# Designing an antibody Fv against a bacterial transposase helix-turn-helix protein

The target is a bacterial protein containing a putative transposase helix-turn-helix domain.

Target sequence: MTKIRKAYRFQLKTNEEIESRLVRICGSARFVWNKCLAMNLDRLEKKQPIIWYNELAFWLTLWKRSVEYGFLKECPSQVLQQKLMDLDRAFRDGFDRNQPL

Starting Fv, numbered sequentially along each chain: VH: DVQLQESGPSLVKPSQTLSLTCSVTGDSVTSDSWSWIRKFPGNRLEYMGFVFQTGTTAYNPSLKSRISITRDTSKNQYYLDLNSVTTEDTATYYCANSKGDYWGQGTLVTVSA VL: DIVLTQSPATLSVTPGNSVSLSCRASQSVLRGLHWYQQKSHESPRLLIKYASTRESGIPSRFSGSGSGTDFTLSINSVETEDFGMYFCQQQFEAMYTFGGGTKLEIK

Every structure and binding effect described here is a computational prediction, not a measurement.

## 1. Light G32→S / A94→M

Light G32 has no stable target contact, and light A94 rests on target F58. What happens when both grow?

Result: The mutant is predicted to bind more tightly and becomes the current lead. Light M94 reaches target N54 as well as F58, and light S32 grazes target M85. Light L30 and F92 also gain contacts, including a hydrogen bond from the latter's backbone to target Y53. Methionine's reach plausibly helps, though neither substitution is tested alone.

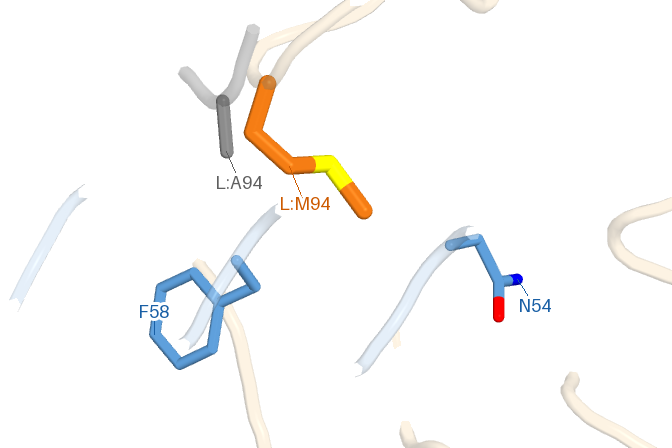
Light A94→M beside target N54 and F58, with the old side chain gray, the new one orange and target residues blue. The close-ups each come from a single predicted structure, whose polar contacts are dashed; some don't hold up in repeat predictions, and the text doesn't count them.

## 2. Heavy T56→H / A58→G / K99→W

In CDR-H2, heavy T56 hydrogen-bonds to target E55 and joins heavy A58 against target F58. Heavy K99, in CDR-H3, has no consistent partner. How does replacing all three play out?

Result: The mutant is expected to be a far weaker binder, and it cannot be placed reliably on the target. Removing the methyl group of heavy A58 may cost packing, but the cause is unresolved.

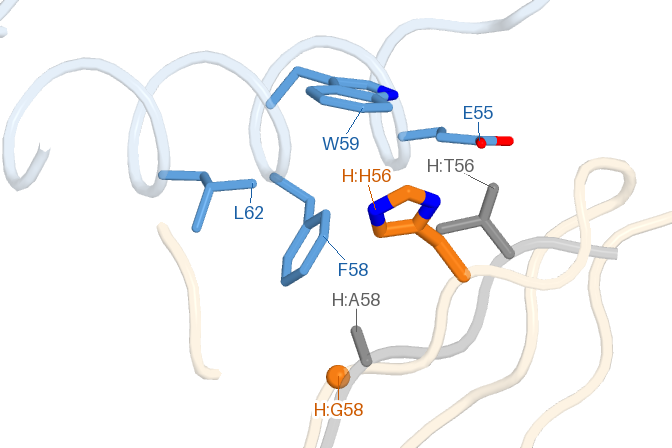
Heavy T56→H / A58→G with target E55, F58, W59 and L62.

## 3. Heavy T56→K / light S32→H

Heavy T56 contacts target E55 and F58, while light S32 only brushes target M85. What do longer side chains do here?

Result: Predicted binding is about the same, so the current lead stays. Heavy K56 gives up the hydrogen bond and lies along target F58 and W59, light H32 meets target Y53 and M85, and heavy Q53 gains hydrogen bonds. Losses at light L30 and F92, including the bond to target Y53, may cancel these gains.

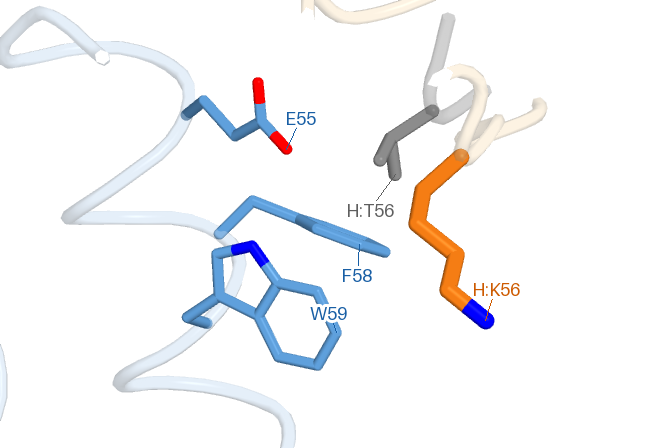
Heavy T56→K with target E55, F58 and W59.

## 4. Light S28→I

Light S28, in CDR-L1, just reaches target Q78. Does a hydrophobic side chain make a difference?

Result: The mutant is level with the current lead by the score and is not kept. Isoleucine also only skims target Q78, although heavy T54 picks up target I51. The extra carbons probably find little surface to bury.

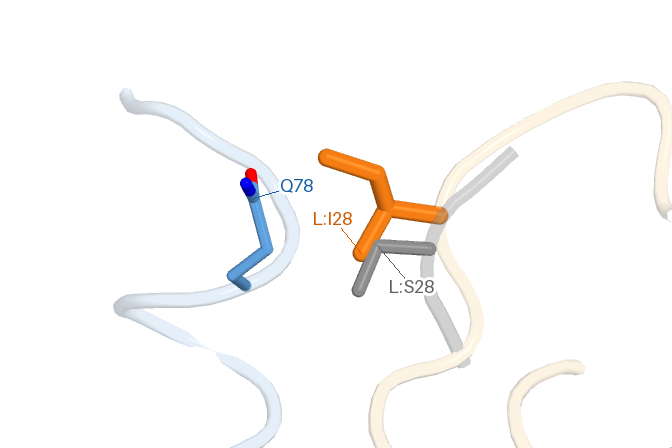
Light S28→I beside target Q78.

## 5. Heavy S33→K / A58→V

Heavy S33, in CDR-H1, lightly touches target N54, and heavy A58 sits against target F58. What follows from enlarging both?

Result: The pair is predicted to weaken binding greatly, leaving no dependable model of the complex. Either the long, charged lysine or the branched valine could crowd the target helix.

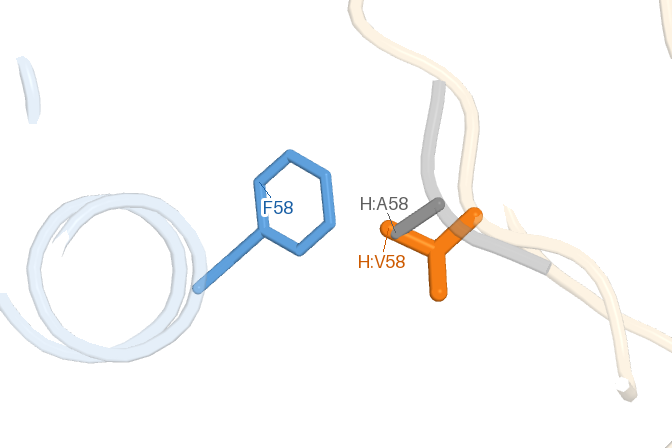
Heavy A58→V beside target F58.

## 6. Heavy F52→R

The ring of heavy F52, in CDR-H2, lies across target N54, E55 and F58. How does arginine compare?

Result: This mutant is predicted to bind far more weakly, with no trustworthy placement. Here a single substitution is responsible. Arginine could in principle pair with target E55, but the site appears to need the uncharged packing surface of a phenyl ring.

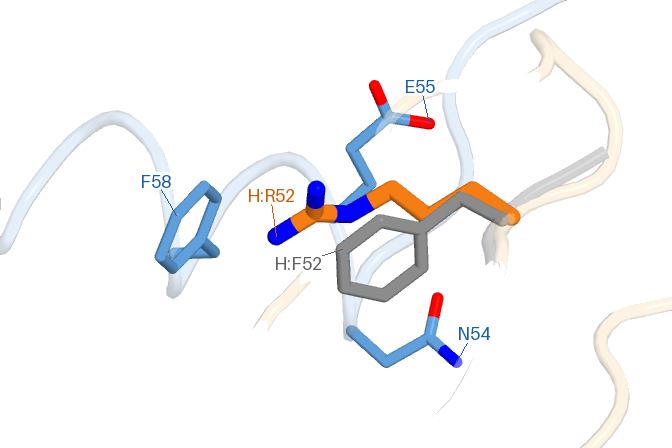
Heavy F52→R overlaid on the earlier pose, with target N54, E55 and F58.

## 7. Heavy A58→V / heavy S98→T / light S32→W

Heavy A58 contacts target F58, while heavy S98 and light S32 graze target N54 and M85, respectively. What does added bulk do at these three small residues?

Result: The mutant is far inferior by the score, and its binding geometry is uncertain. Valine at heavy 58 has now appeared in two large setbacks, suggesting limited room, though the bulky tryptophan or the threonine could also contribute.

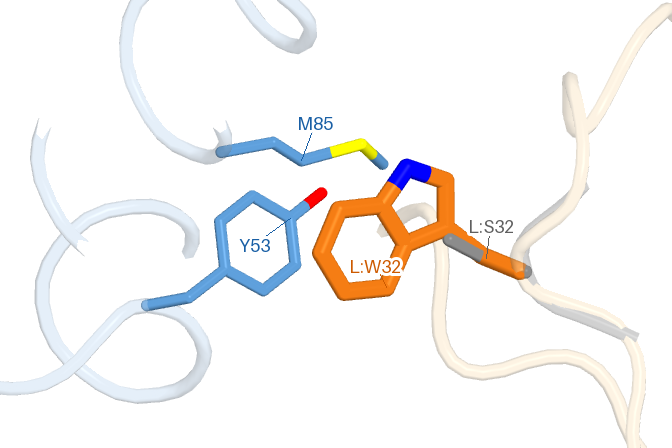
Light S32→W overlaid on the earlier pose, with target Y53 and M85.

## 8. Heavy F52→Y / light F92→P

Heavy F52 covers target N54, E55 and F58. Light F92, in CDR-L3, touches target S77, Q78, Q81 and M85, and its backbone bonds to target Y53. What if both phenylalanines change?

Result: A much weaker binder is expected, and no reliable complex emerges. Proline lacks a backbone NH and may distort the loop, while tyrosine's hydroxyl may be hard to bury. This mutant cannot separate the two effects.

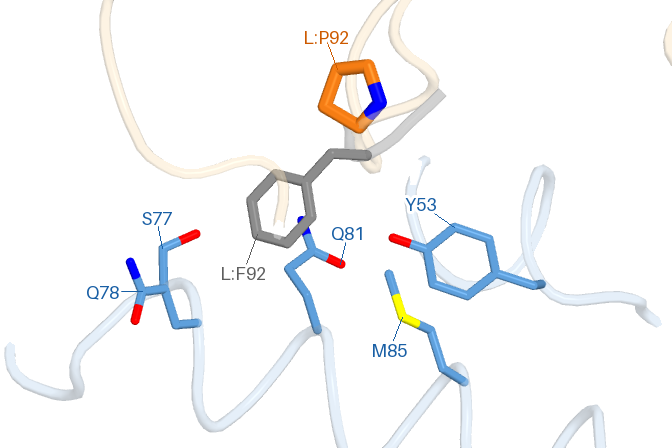
Light F92→P overlaid on the earlier pose, with target Y53, S77, Q78, Q81 and M85.

## 9. Heavy S31→H / heavy T56→H / light L30→N

Heavy S31 has no regular contact, heavy T56 engages target E55 and F58, and light L30 leans on target Q78, Q82 and M85. How do two histidines and an asparagine fare?

Result: Together they are predicted to strengthen binding, and all three enter the current lead. Heavy H31 meets target P49, heavy H56 lies against target F58 and W59, and light N30 hydrogen-bonds to the backbone of target Q78. Heavy Q53 gains bonds to target I50, W52 and E55, which may help outweigh packing lost at light F92 and M94.

Those heavy Q53 bonds also appear in mutant 3, so they alone do not ensure a gain. Mutant 2's setback now seems more likely to involve its other two substitutions than heavy H56.

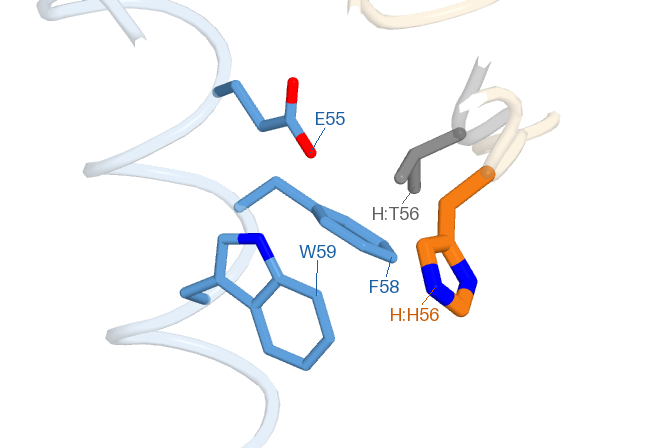
Heavy T56→H with target E55, F58 and W59.

## 10. Light E93→D

Light E93 makes only glancing contact with target S77 and Q81. Does shortening it by one carbon matter?

Result: The mutant is superior by the score and becomes the current lead. Light D93 has no persistent target contact, so the benefit is probably indirect. Heavy S98 gains a hydrogen bond to target N54, and light S32 and M94 settle onto target M85 and F58, respectively, while light Q91 loses its backbone bond to target Y53.

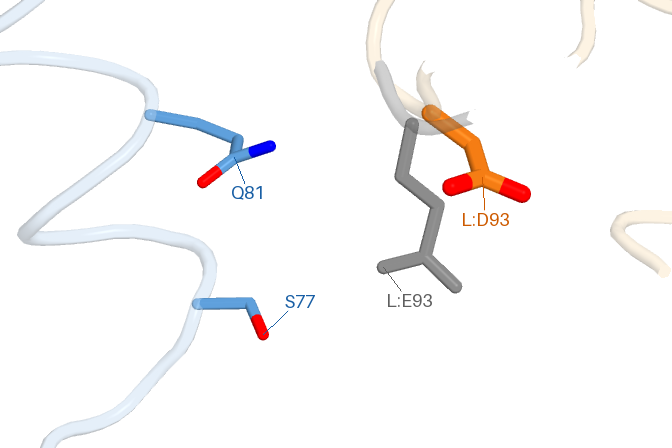
Light E93→D with target S77 and Q81.

## 11. Heavy Q53→S / light Q27→M

Heavy Q53 hydrogen-bonds to the backbone of target I50 and W52, rests on target I51, and bonds through its own backbone to target E55. Light Q27 has no steady partner. What comes of exchanging both glutamines?

Result: The mutant is predicted to bind more weakly and is dropped. Heavy S53 bonds to target I50 and E55 but misses I51 and W52, and heavy T54 and H56 lose contacts too. Light M27 merely grazes target Q78. Serine is probably too short to span the target loop.

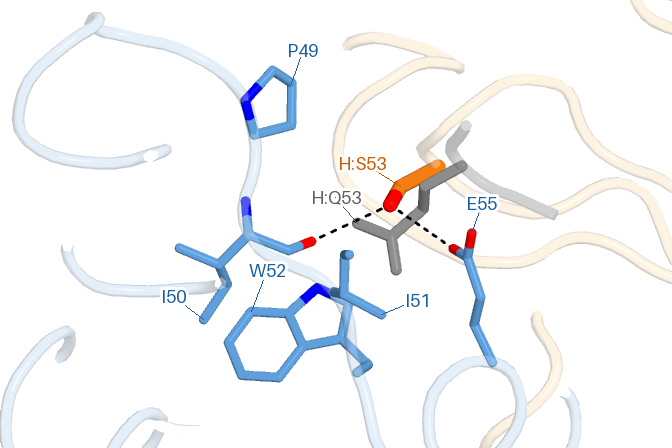
Heavy Q53→S with target P49, I50, I51, W52 and E55.

## 12. Heavy H56→G / K99→R

Heavy H56 lies against target F58 and W59, and heavy K99 now touches the similarly charged target R92. What happens with glycine and arginine in their places?

Result: Predicted binding weakens sharply. Glycine loses the aromatic contacts, arginine keeps a positive charge beside target R92, and heavy S98 loses its bond to target N54. Lost packing and a looser CDR-H2 are plausible causes, though arginine may share the blame.

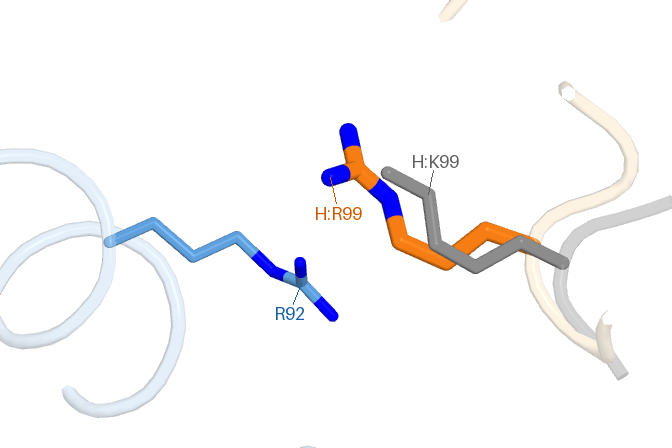
Heavy K99→R beside target R92.

## 13. Heavy T54→E / light S32→E / light F92→L

Heavy T54 touches target I51 and hydrogen-bonds to target E55. Light S32 meets target M85, and light F92 contacts target Y53, S77, Q78 and Q81. How do two glutamates and a leucine suit these sites?

Result: The mutant is expected to be a far weaker binder, with no credible docked structure. The glutamates are the likelier culprits, since one would face acidic target E55 and the other nonpolar target M85.

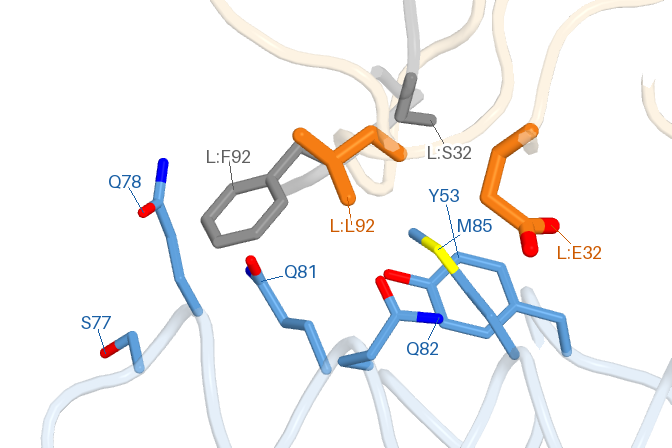
Light F92→L / S32→E with target Y53, S77, Q78, Q81, Q82 and M85.

## 14. Light S28→G / F92→V / Y96→F

Light S28 contacts target Q78, light F92 spans target S77, Q78 and Q81, and light Y96 hydrogen-bonds to target N54. What does trimming all three do?

Result: By the score, the mutant is far inferior. Light F96 lacks the hydroxyl that bonds to target N54. Light G28 and V92 keep their backbone bonds but stop packing against target Q78, with the valine touching target Q81 and M85. Heavy H31 and light N30 also lose hydrogen bonds, so several losses probably add up.

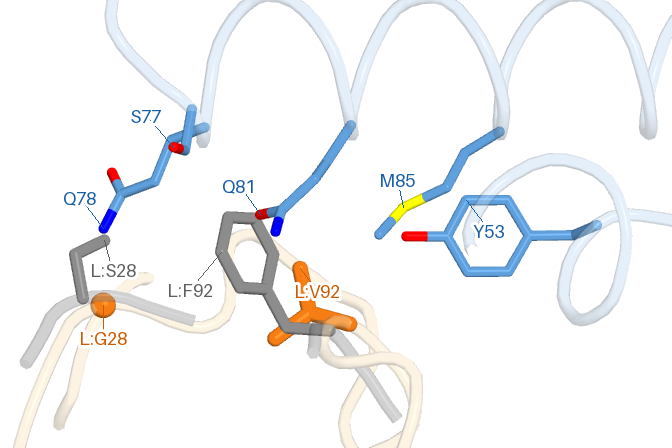
Light F92→V / S28→G with target Y53, S77, Q78, Q81 and M85.

## 15. Light S28→T / F92→L

Light S28 and F92 both rest on target Q78, and their backbones bond to target Q78 and Y53, respectively. How do threonine and leucine compare?

Result: This pair is predicted to bind more tightly and joins the current lead. Light L92 keeps the bond to target Y53 and packs against target Q78 and Q81. Light T28 still touches target Q78 but loses the backbone bond, and light N30 loses some packing. The contacts do not explain the gain, but it strengthens the case against mutant 13's glutamates.

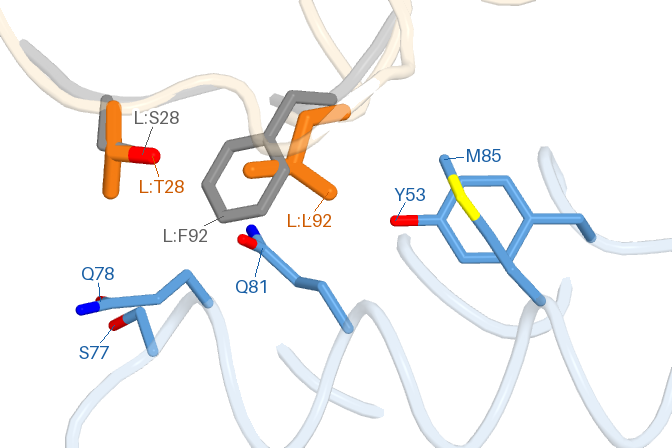
Light F92→L / S28→T with target Y53, S77, Q78, Q81 and M85.

## 16. Heavy F52→D / heavy T57→Y / light L92→Y

Heavy F52 covers target N54, E55 and F58, heavy T57 brushes target F58, and light L92 contacts target Y53, Q78 and Q81. What do an aspartate and two tyrosines bring?

Result: They are predicted to weaken binding severely, with no reliable pose, and the current lead stands. Aspartate removes the ring that mutant 6 suggests is important and puts negative charge near target E55, making it the main suspect.

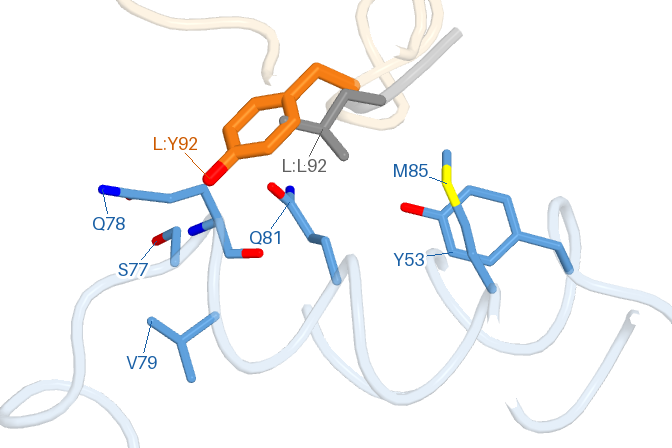
Light L92→Y overlaid on the earlier pose, with target Y53, S77, Q78, V79, Q81 and M85.

## What this target wants from a binder

Mutant 15 is the best design and is predicted to bind far more tightly than the start, with a confidently modelled interface. It carries heavy S31→H / T56→H and light S28→T / L30→N / G32→S / F92→L / E93→D / A94→M.

Final sequence: VH: DVQLQESGPSLVKPSQTLSLTCSVTGDSVTHDSWSWIRKFPGNRLEYMGFVFQTGHTAYNPSLKSRISITRDTSKNQYYLDLNSVTTEDTATYYCANSKGDYWGQGTLVTVSA VL: DIVLTQSPATLSVTPGNSVSLSCRASQTVNRSLHWYQQKSHESPRLLIKYASTRESGIPSRFSGSGSGTDFTLSINSVETEDFGMYFCQQQLDMMYTFGGGTKLEIK

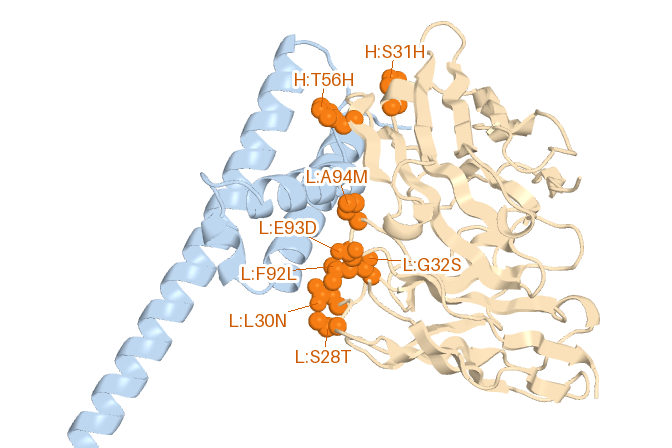
The final complex, with the target pale blue, the binder pale orange and side chains that differ from the start as orange spheres.

The predictions favor close packing around target F58, supplied by phenylalanine at heavy 52, histidine at heavy 56, a small alanine at heavy 58 and methionine at light 94. Around this core they favor neutral hydrogen-bonding side chains: heavy Q53 for the target's I50–W52 backbone, heavy T54 for target E55, and heavy S98 and light Y96 for target N54. Along the target helix from Q78 to M85, the preferred set is light T28, N30, S32 and L92, with light D93 apparently helping indirectly.

The clearest thing to avoid is replacing heavy F52. Less certainly, because the evidence comes from combined substitutions, the predictions disfavor resizing heavy A58, shortening heavy Q53, putting glycine at heavy 56, removing the hydroxyl of light Y96, placing proline at light 92, and adding acidic groups beside target E55 or M85.